Tuning a helical minibinder against MraZ

The target, the bacterial transcriptional regulator MraZ, presents a mixed surface in which leucine, isoleucine, methionine and phenylalanine side chains lie among acidic and basic ones. A binder has to cover the greasy parts closely while leaving the nearby charges either paired or exposed to water.

Target sequence: MFMSEYNHSLDTKGRLIIPTRFREQLGSNFILSKGMEHCLCIYPKEEWKKLTDKLCASPSITNPKIRRLNRFFFTGSIECEPDKQGRILIPPNLRAYASLEKEVIIAGVGSRIELWDKEAWEEYNTFDDIEELAGSLEDLQL

The starting design is a 64-residue minibinder with three helices: SREQMRGIIAKAKELARNGKSWDEIFATAALLYAAEFAGNDDEEVDDKFFLLLFRFTRALVRAQ

All structures and binding outcomes here are computed predictions, and none comes from an assay. Each candidate is built from the reference, the best design so far, and compared with it. Replacements are always in the binder, and MraZ residues are identified as the target's.

Candidate 1. With I9W+N40V, predicted affinity falls sharply. I9, in helix 1, rests against target A134, L137 and E138. Tryptophan adds a hydrogen bond to E138 but loses L137, so its broad ring may fit this spot poorly. In the loop before helix 3, V40 keeps the backbone hydrogen bond that N40 makes to target K65 but loses touch with target L142. Either replacement could be responsible, and neither is kept.

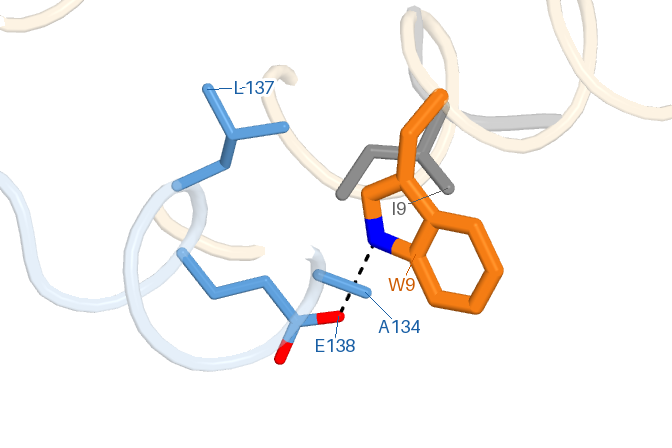
I9W beside target A134, L137 and E138, with the old side chain gray, the new one orange and the target's residues blue. Only one of the repeated predictions is pictured each time, with dashes for its possible hydrogen bonds; only those that persist from model to model count as bonds in the text.

Candidate 2. Y33E+F56N is expected to be a much weaker binder. In the reference, Y33 of helix 2 lies against target K65 and L142, while F56 of helix 3 covers target I130, L133, A134 and L137. The candidate cannot be placed on MraZ with confidence, so its new contacts are unknown. Trading both aromatic rings for smaller polar groups plausibly removes too much hydrophobic contact, and the starting design remains the reference.

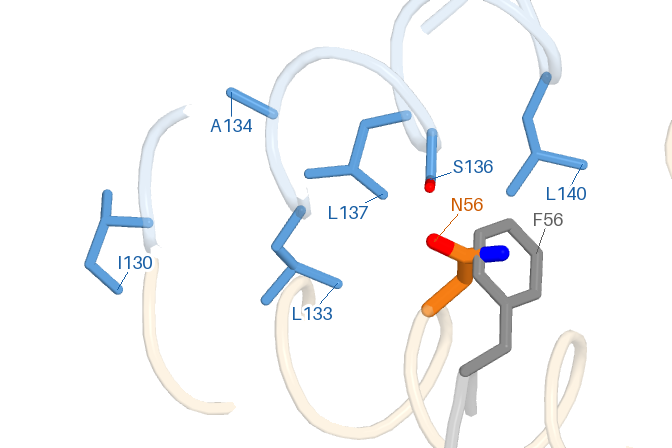
F56N with target I130, L133, A134, S136, L137 and L140.

Candidate 3. Predicted affinity rises with L51R. The helix 3 leucine sits against target M36 and E37, whereas the arginine only grazes them. A positive charge could suit the acidic surroundings, but R51 forms no salt bridge to E37, and binder R55 and R58 lose theirs. Elsewhere, binder D23 gains a salt bridge to target K54, and D46 takes over from D47 in pairing with target R68. These contacts give no clear reason for the gain. L51R enters the reference.

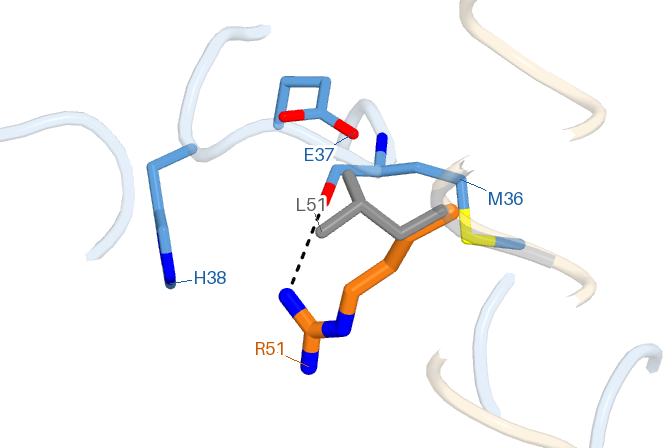
L51R near target M36, E37 and H38.

Candidate 4. L31V+F54Y leaves predicted affinity about level. Shortening L31 in helix 2 preserves contact with target S60 but gives up target I66. In helix 3, F54 touches target M36, F73 and R112. Tyrosine exchanges F73 for target E37 and hydrogen-bonds to target R112 and E114. The new polar bonds may offset the lost hydrophobic packing, or both replacements may matter little. The reference is unchanged.

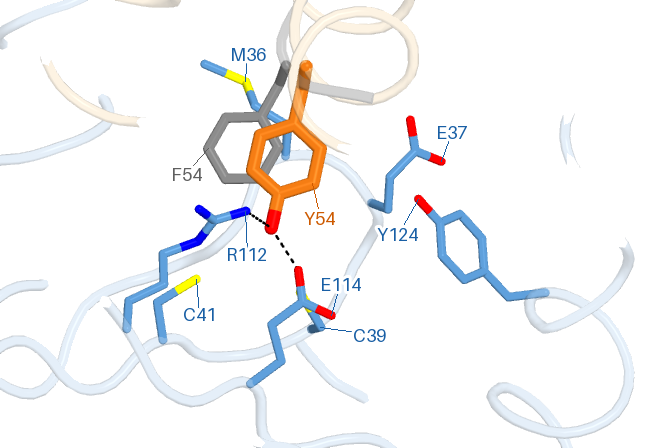
F54Y among target M36, E37, C41, R112, E114 and Y124.

Candidate 5. R55K makes no appreciable difference to predicted affinity. Both side chains extend from helix 3 to lie against target Y124 and L133, but only arginine forms a salt bridge with target D128. This suggests that the ion pair contributes little, as is common where water competes for the charges. R55 stays.

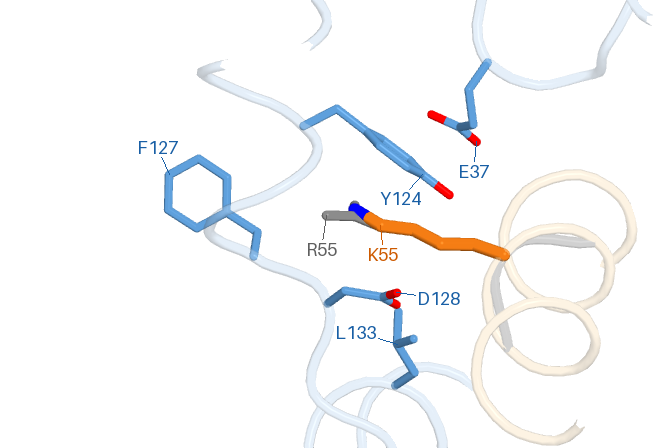
R55K with target E37, Y124, F127, D128 and L133.

Candidate 6. A far weaker binder is expected from D46Y+L52M, both in helix 3. D46 forms salt bridges with target K65 and R68, while tyrosine offers only packing and a hydrogen bond to K65. M52 reaches the same target residues as L52, namely S136, L137 and L140. The lost charge is the more visible explanation, although binder D47 picks up R68 and the more flexible methionine may carry its own cost. Both are discarded.

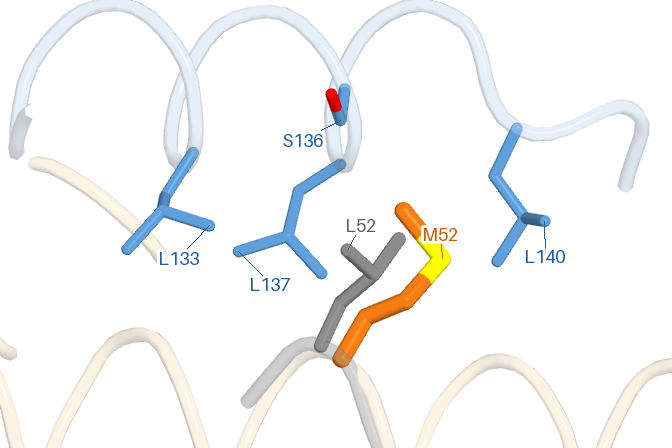
L52M against target L133, S136, L137 and L140.

Candidate 7. Predicted affinity falls with M5F. In helix 1, methionine contacts target L137 and E138, and phenylalanine keeps these while adding target L140. Farther away, binder A27 gains target L55, but D23 loses its salt bridge to target K54 and L31 leaves target S60. The rigid ring may shift how the binder sits, so that more local contact does not mean a better overall fit. M5 is retained.

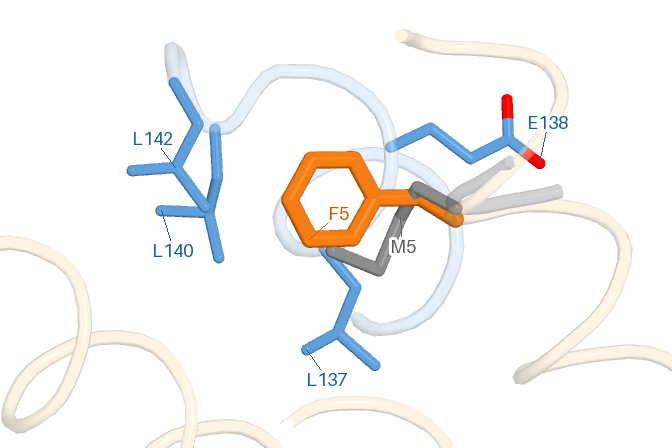
M5F beside target L137, E138, L140 and L142.

Candidate 8. F37K+R62F is expected to be a weaker binder. F37, in helix 2, leans on target L142. Lysine keeps that contact but also lies against target K65, bringing like charges together. Late in helix 3, R62 only brushes target N125 and D128, and phenylalanine settles on target V109 instead. Charge repulsion may contribute, as may the loss of contact between binder Y33 and target K65, but the replacements cannot be judged separately. Neither is adopted.

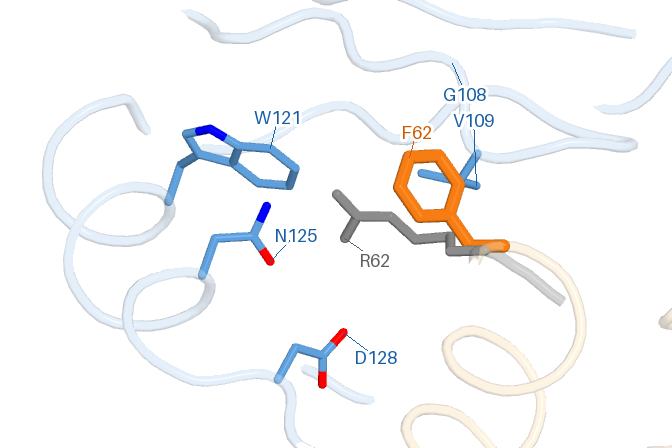
R62F with target V109, W121, N125 and D128.

Candidate 9. D23Q+A30L, both in helix 2, lowers predicted affinity steeply. D23 sits close to the like charge of target E47, touches target K50 and L51, and pairs with target K54. Glutamine hydrogen-bonds to E47 but loses both lysines. A30 scarcely reaches target I66 and L69, whereas leucine presses on L69. These local changes look partly helpful and do not account for so large a fall, though crowding at position 30 is one possibility. The reference stands.

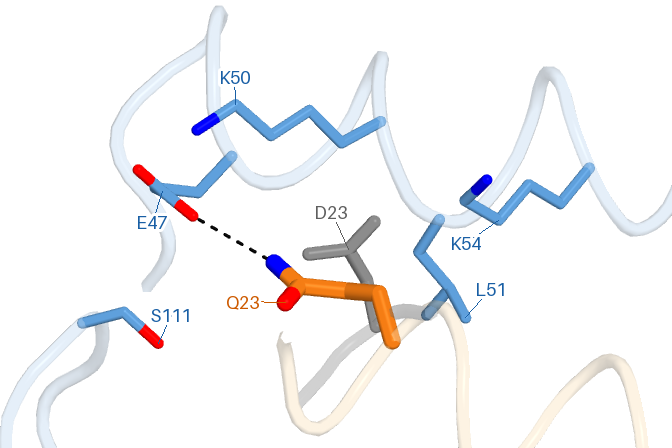
D23Q near target E47, K50, L51 and K54.

Candidate 10. With F37Y+F56R, the expected result is a weaker binder. Y37 makes a backbone hydrogen bond to target K65 but loses the contact that F37 has with target L142. R56 finds no lasting partner, abandoning the patch of target I130, L133, A134 and L137 that F56 covers. Binder R2 and R6 also lose salt bridges to target D139 and E138, respectively. A charged group probably suits the greasy patch poorly, although F37Y may share the blame. Both are dropped.

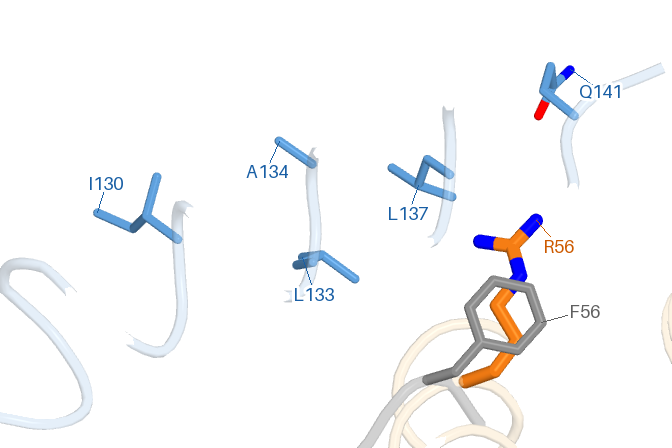
F56R with target I130, L133, A134 and L137.

Candidate 11. D23S+F54W is expected to be a stronger binder. Near the start of helix 2, serine gives up the salt bridge to target K54 but removes the like charge beside target E47. It hydrogen-bonds to E47 through both side chain and backbone, and binder S21 bonds to E47 too. In helix 3, W54 keeps target M36 and F73, leaves target R112, and extends to target G35 and C41. Better polar pairing and a more fully covered hydrophobic surface could each help, and neither is tested alone. Both join L51R in the reference.

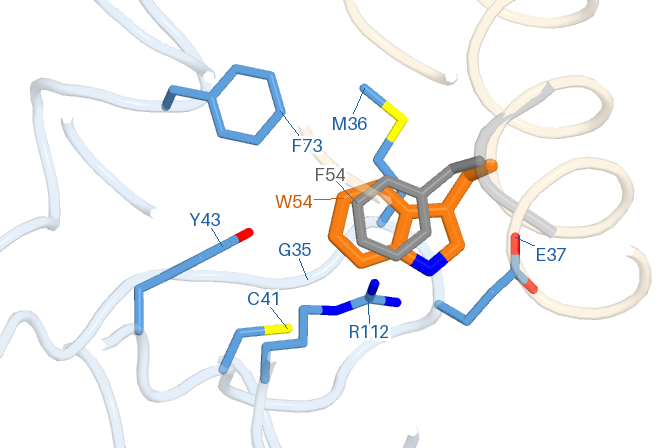
F54W among target G35, M36, C41, Y43, F73 and R112.

Candidate 12. Predicted affinity holds roughly steady with F56L. From helix 3, leucine still covers target I130, L133 and L137, losing only A134 from the phenylalanine's partners. Together with the asparagine and arginine candidates, this suggests that position 56 needs a sizeable hydrophobic side chain but not necessarily a ring. The reference keeps F56.

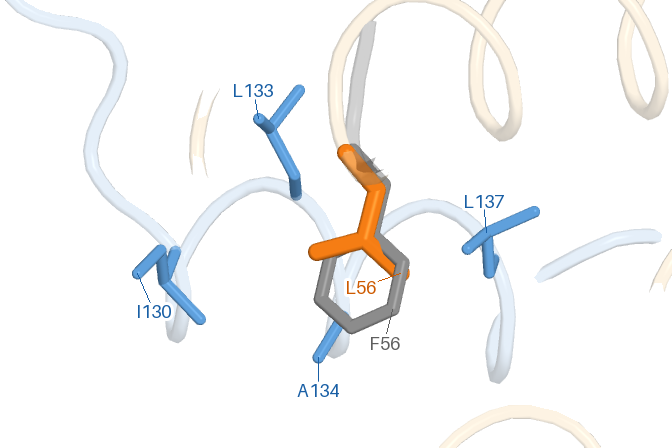
F56L against target I130, L133, A134 and L137.

Candidate 13. K13R is expected to bind about as strongly as the reference. Lysine and arginine at this helix 1 position both form a salt bridge with target E131. Either positive group appears adequate for that pairing, and K13 remains.

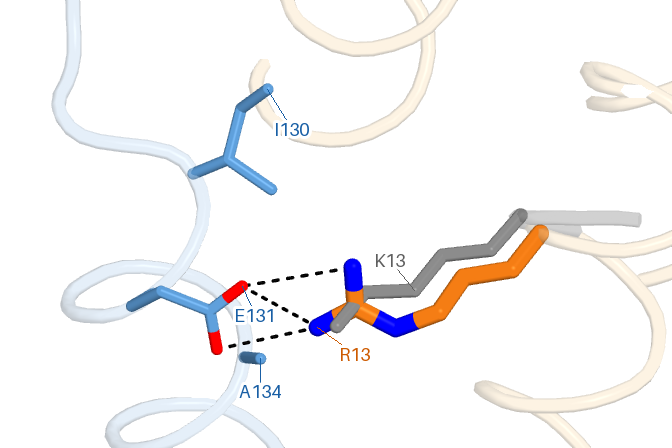
K13R beside target I130, E131 and A134.

Candidate 14. F26Y+T28I, both in helix 2, produces no clear change in predicted affinity. F26 contacts target L69 and F73, while tyrosine retains only F73. T28 hardly meets target K54, and isoleucine comes to rest against it. A small loss of packing may be balanced by a small gain. Neither replacement is carried forward.

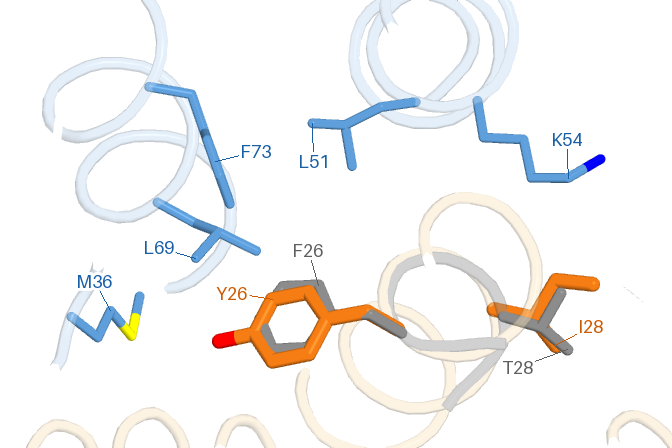
F26Y+T28I with target M36, L51, K54, L69 and F73.

Candidate 15. Predicted affinity drops far below the reference with T28Y+Y33I, again in helix 2. Y28 makes no more than the glancing contact with target K54 that threonine does. I33 loses the tyrosine's packing against target K65 and only skims target L142. Binder E43 and D47 also lose salt bridges to target R68, though D41 gains one. The loss of Y33 is the likelier cause, since candidate 2 also removes it and fares poorly, but neither candidate isolates it. The reference is kept.

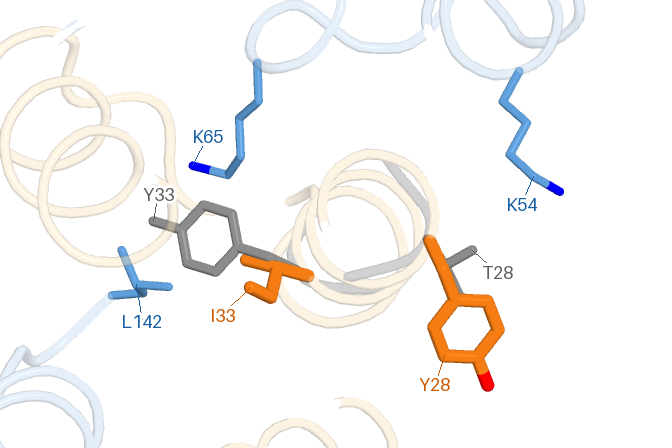
Y33I+T28Y near target K54, K65 and L142.

Candidate 16. I9V is expected to be a weaker binder. Valine is just one carbon smaller, yet it keeps only target L137 and no longer reaches target A134 or E138 from helix 1. With the tryptophan of candidate 1 in mind, this suggests a site that rewards a close match in size and shape. I9 stays.

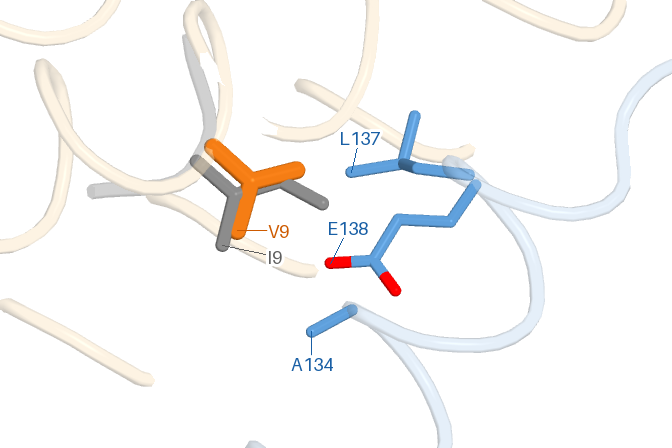
I9V with target A134, L137 and E138.

Candidate 17. F50M leaves predicted affinity essentially where it is. In helix 3, methionine touches target M36 and L69 just as phenylalanine does. A flexible nonpolar chain seems able to stand in for the ring here, but it offers no clear advantage and is not adopted.

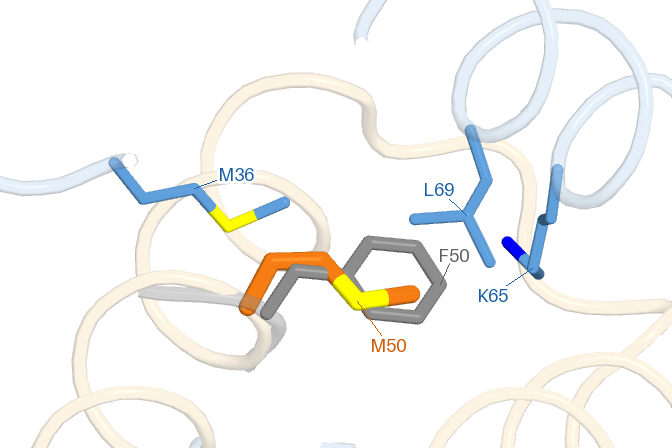
F50M beside target M36, K65 and L69.

Candidate 18. Little change in predicted affinity follows from F50Y. Tyrosine preserves the packing against target M36 and L69 and adds a hydrogen bond to the backbone of target K65. That bond may only repay the cost of taking the hydroxyl out of water. The reference keeps F50.

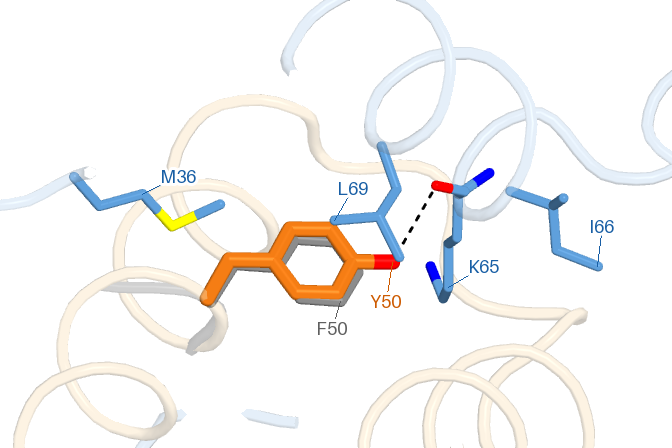
F50Y with target M36, K65, I66 and L69.

The best design overall is candidate 11, which carries D23S+L51R+F54W. It is expected to be a much stronger binder than the starting design, and its interface is predicted with confidence.

Final sequence: SREQMRGIIAKAKELARNGKSWSEIFATAALLYAAEFAGNDDEEVDDKFFRLLWRFTRALVRAQ

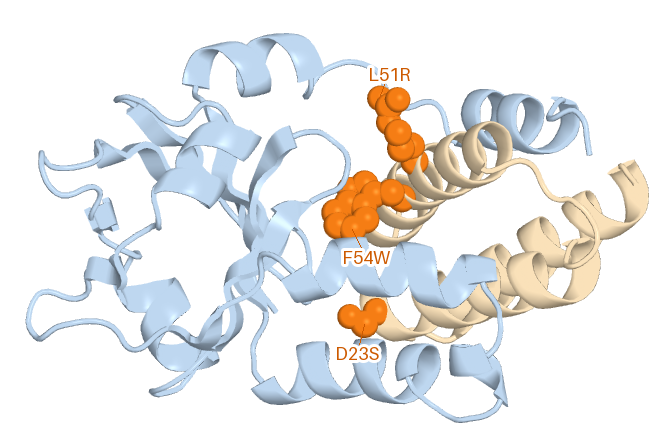
The whole final complex, with the target pale blue, the binder pale orange and the side chains that differ from the start shown as orange spheres.

For MraZ, the predictions favor close hydrophobic coverage of two regions. Along the target stretch from I130 to L140, they favor isoleucine at binder position 9, methionine over phenylalanine at 5, and phenylalanine or leucine at 56, with F49 and L52 completing the contact. Around target M36, L69 and F73, the best design uses F26, W54 and F50, the last of which tolerates methionine or tyrosine. Binder Y33, against target K65 and L142, also appears worth preserving.

Around these regions, the predictions favor arginine over leucine at binder position 51, for reasons that remain unclear, and serine at 23 facing target E47, in combination with W54. Acidic binder residues E43, D46 and D47 complement target K65 and R68, while lysine and arginine serve about equally at binder positions 13 and 55.

The predictions argue against shrinking I9 or putting a ring at position 5. Less certainly, because these replacements come in pairs, they disfavor tryptophan at 9, polar or charged groups at 56, added bulk at 30, lysine at 37, and the loss of Y33 or D46. An extra hydrogen bond or contact does not by itself raise predicted affinity.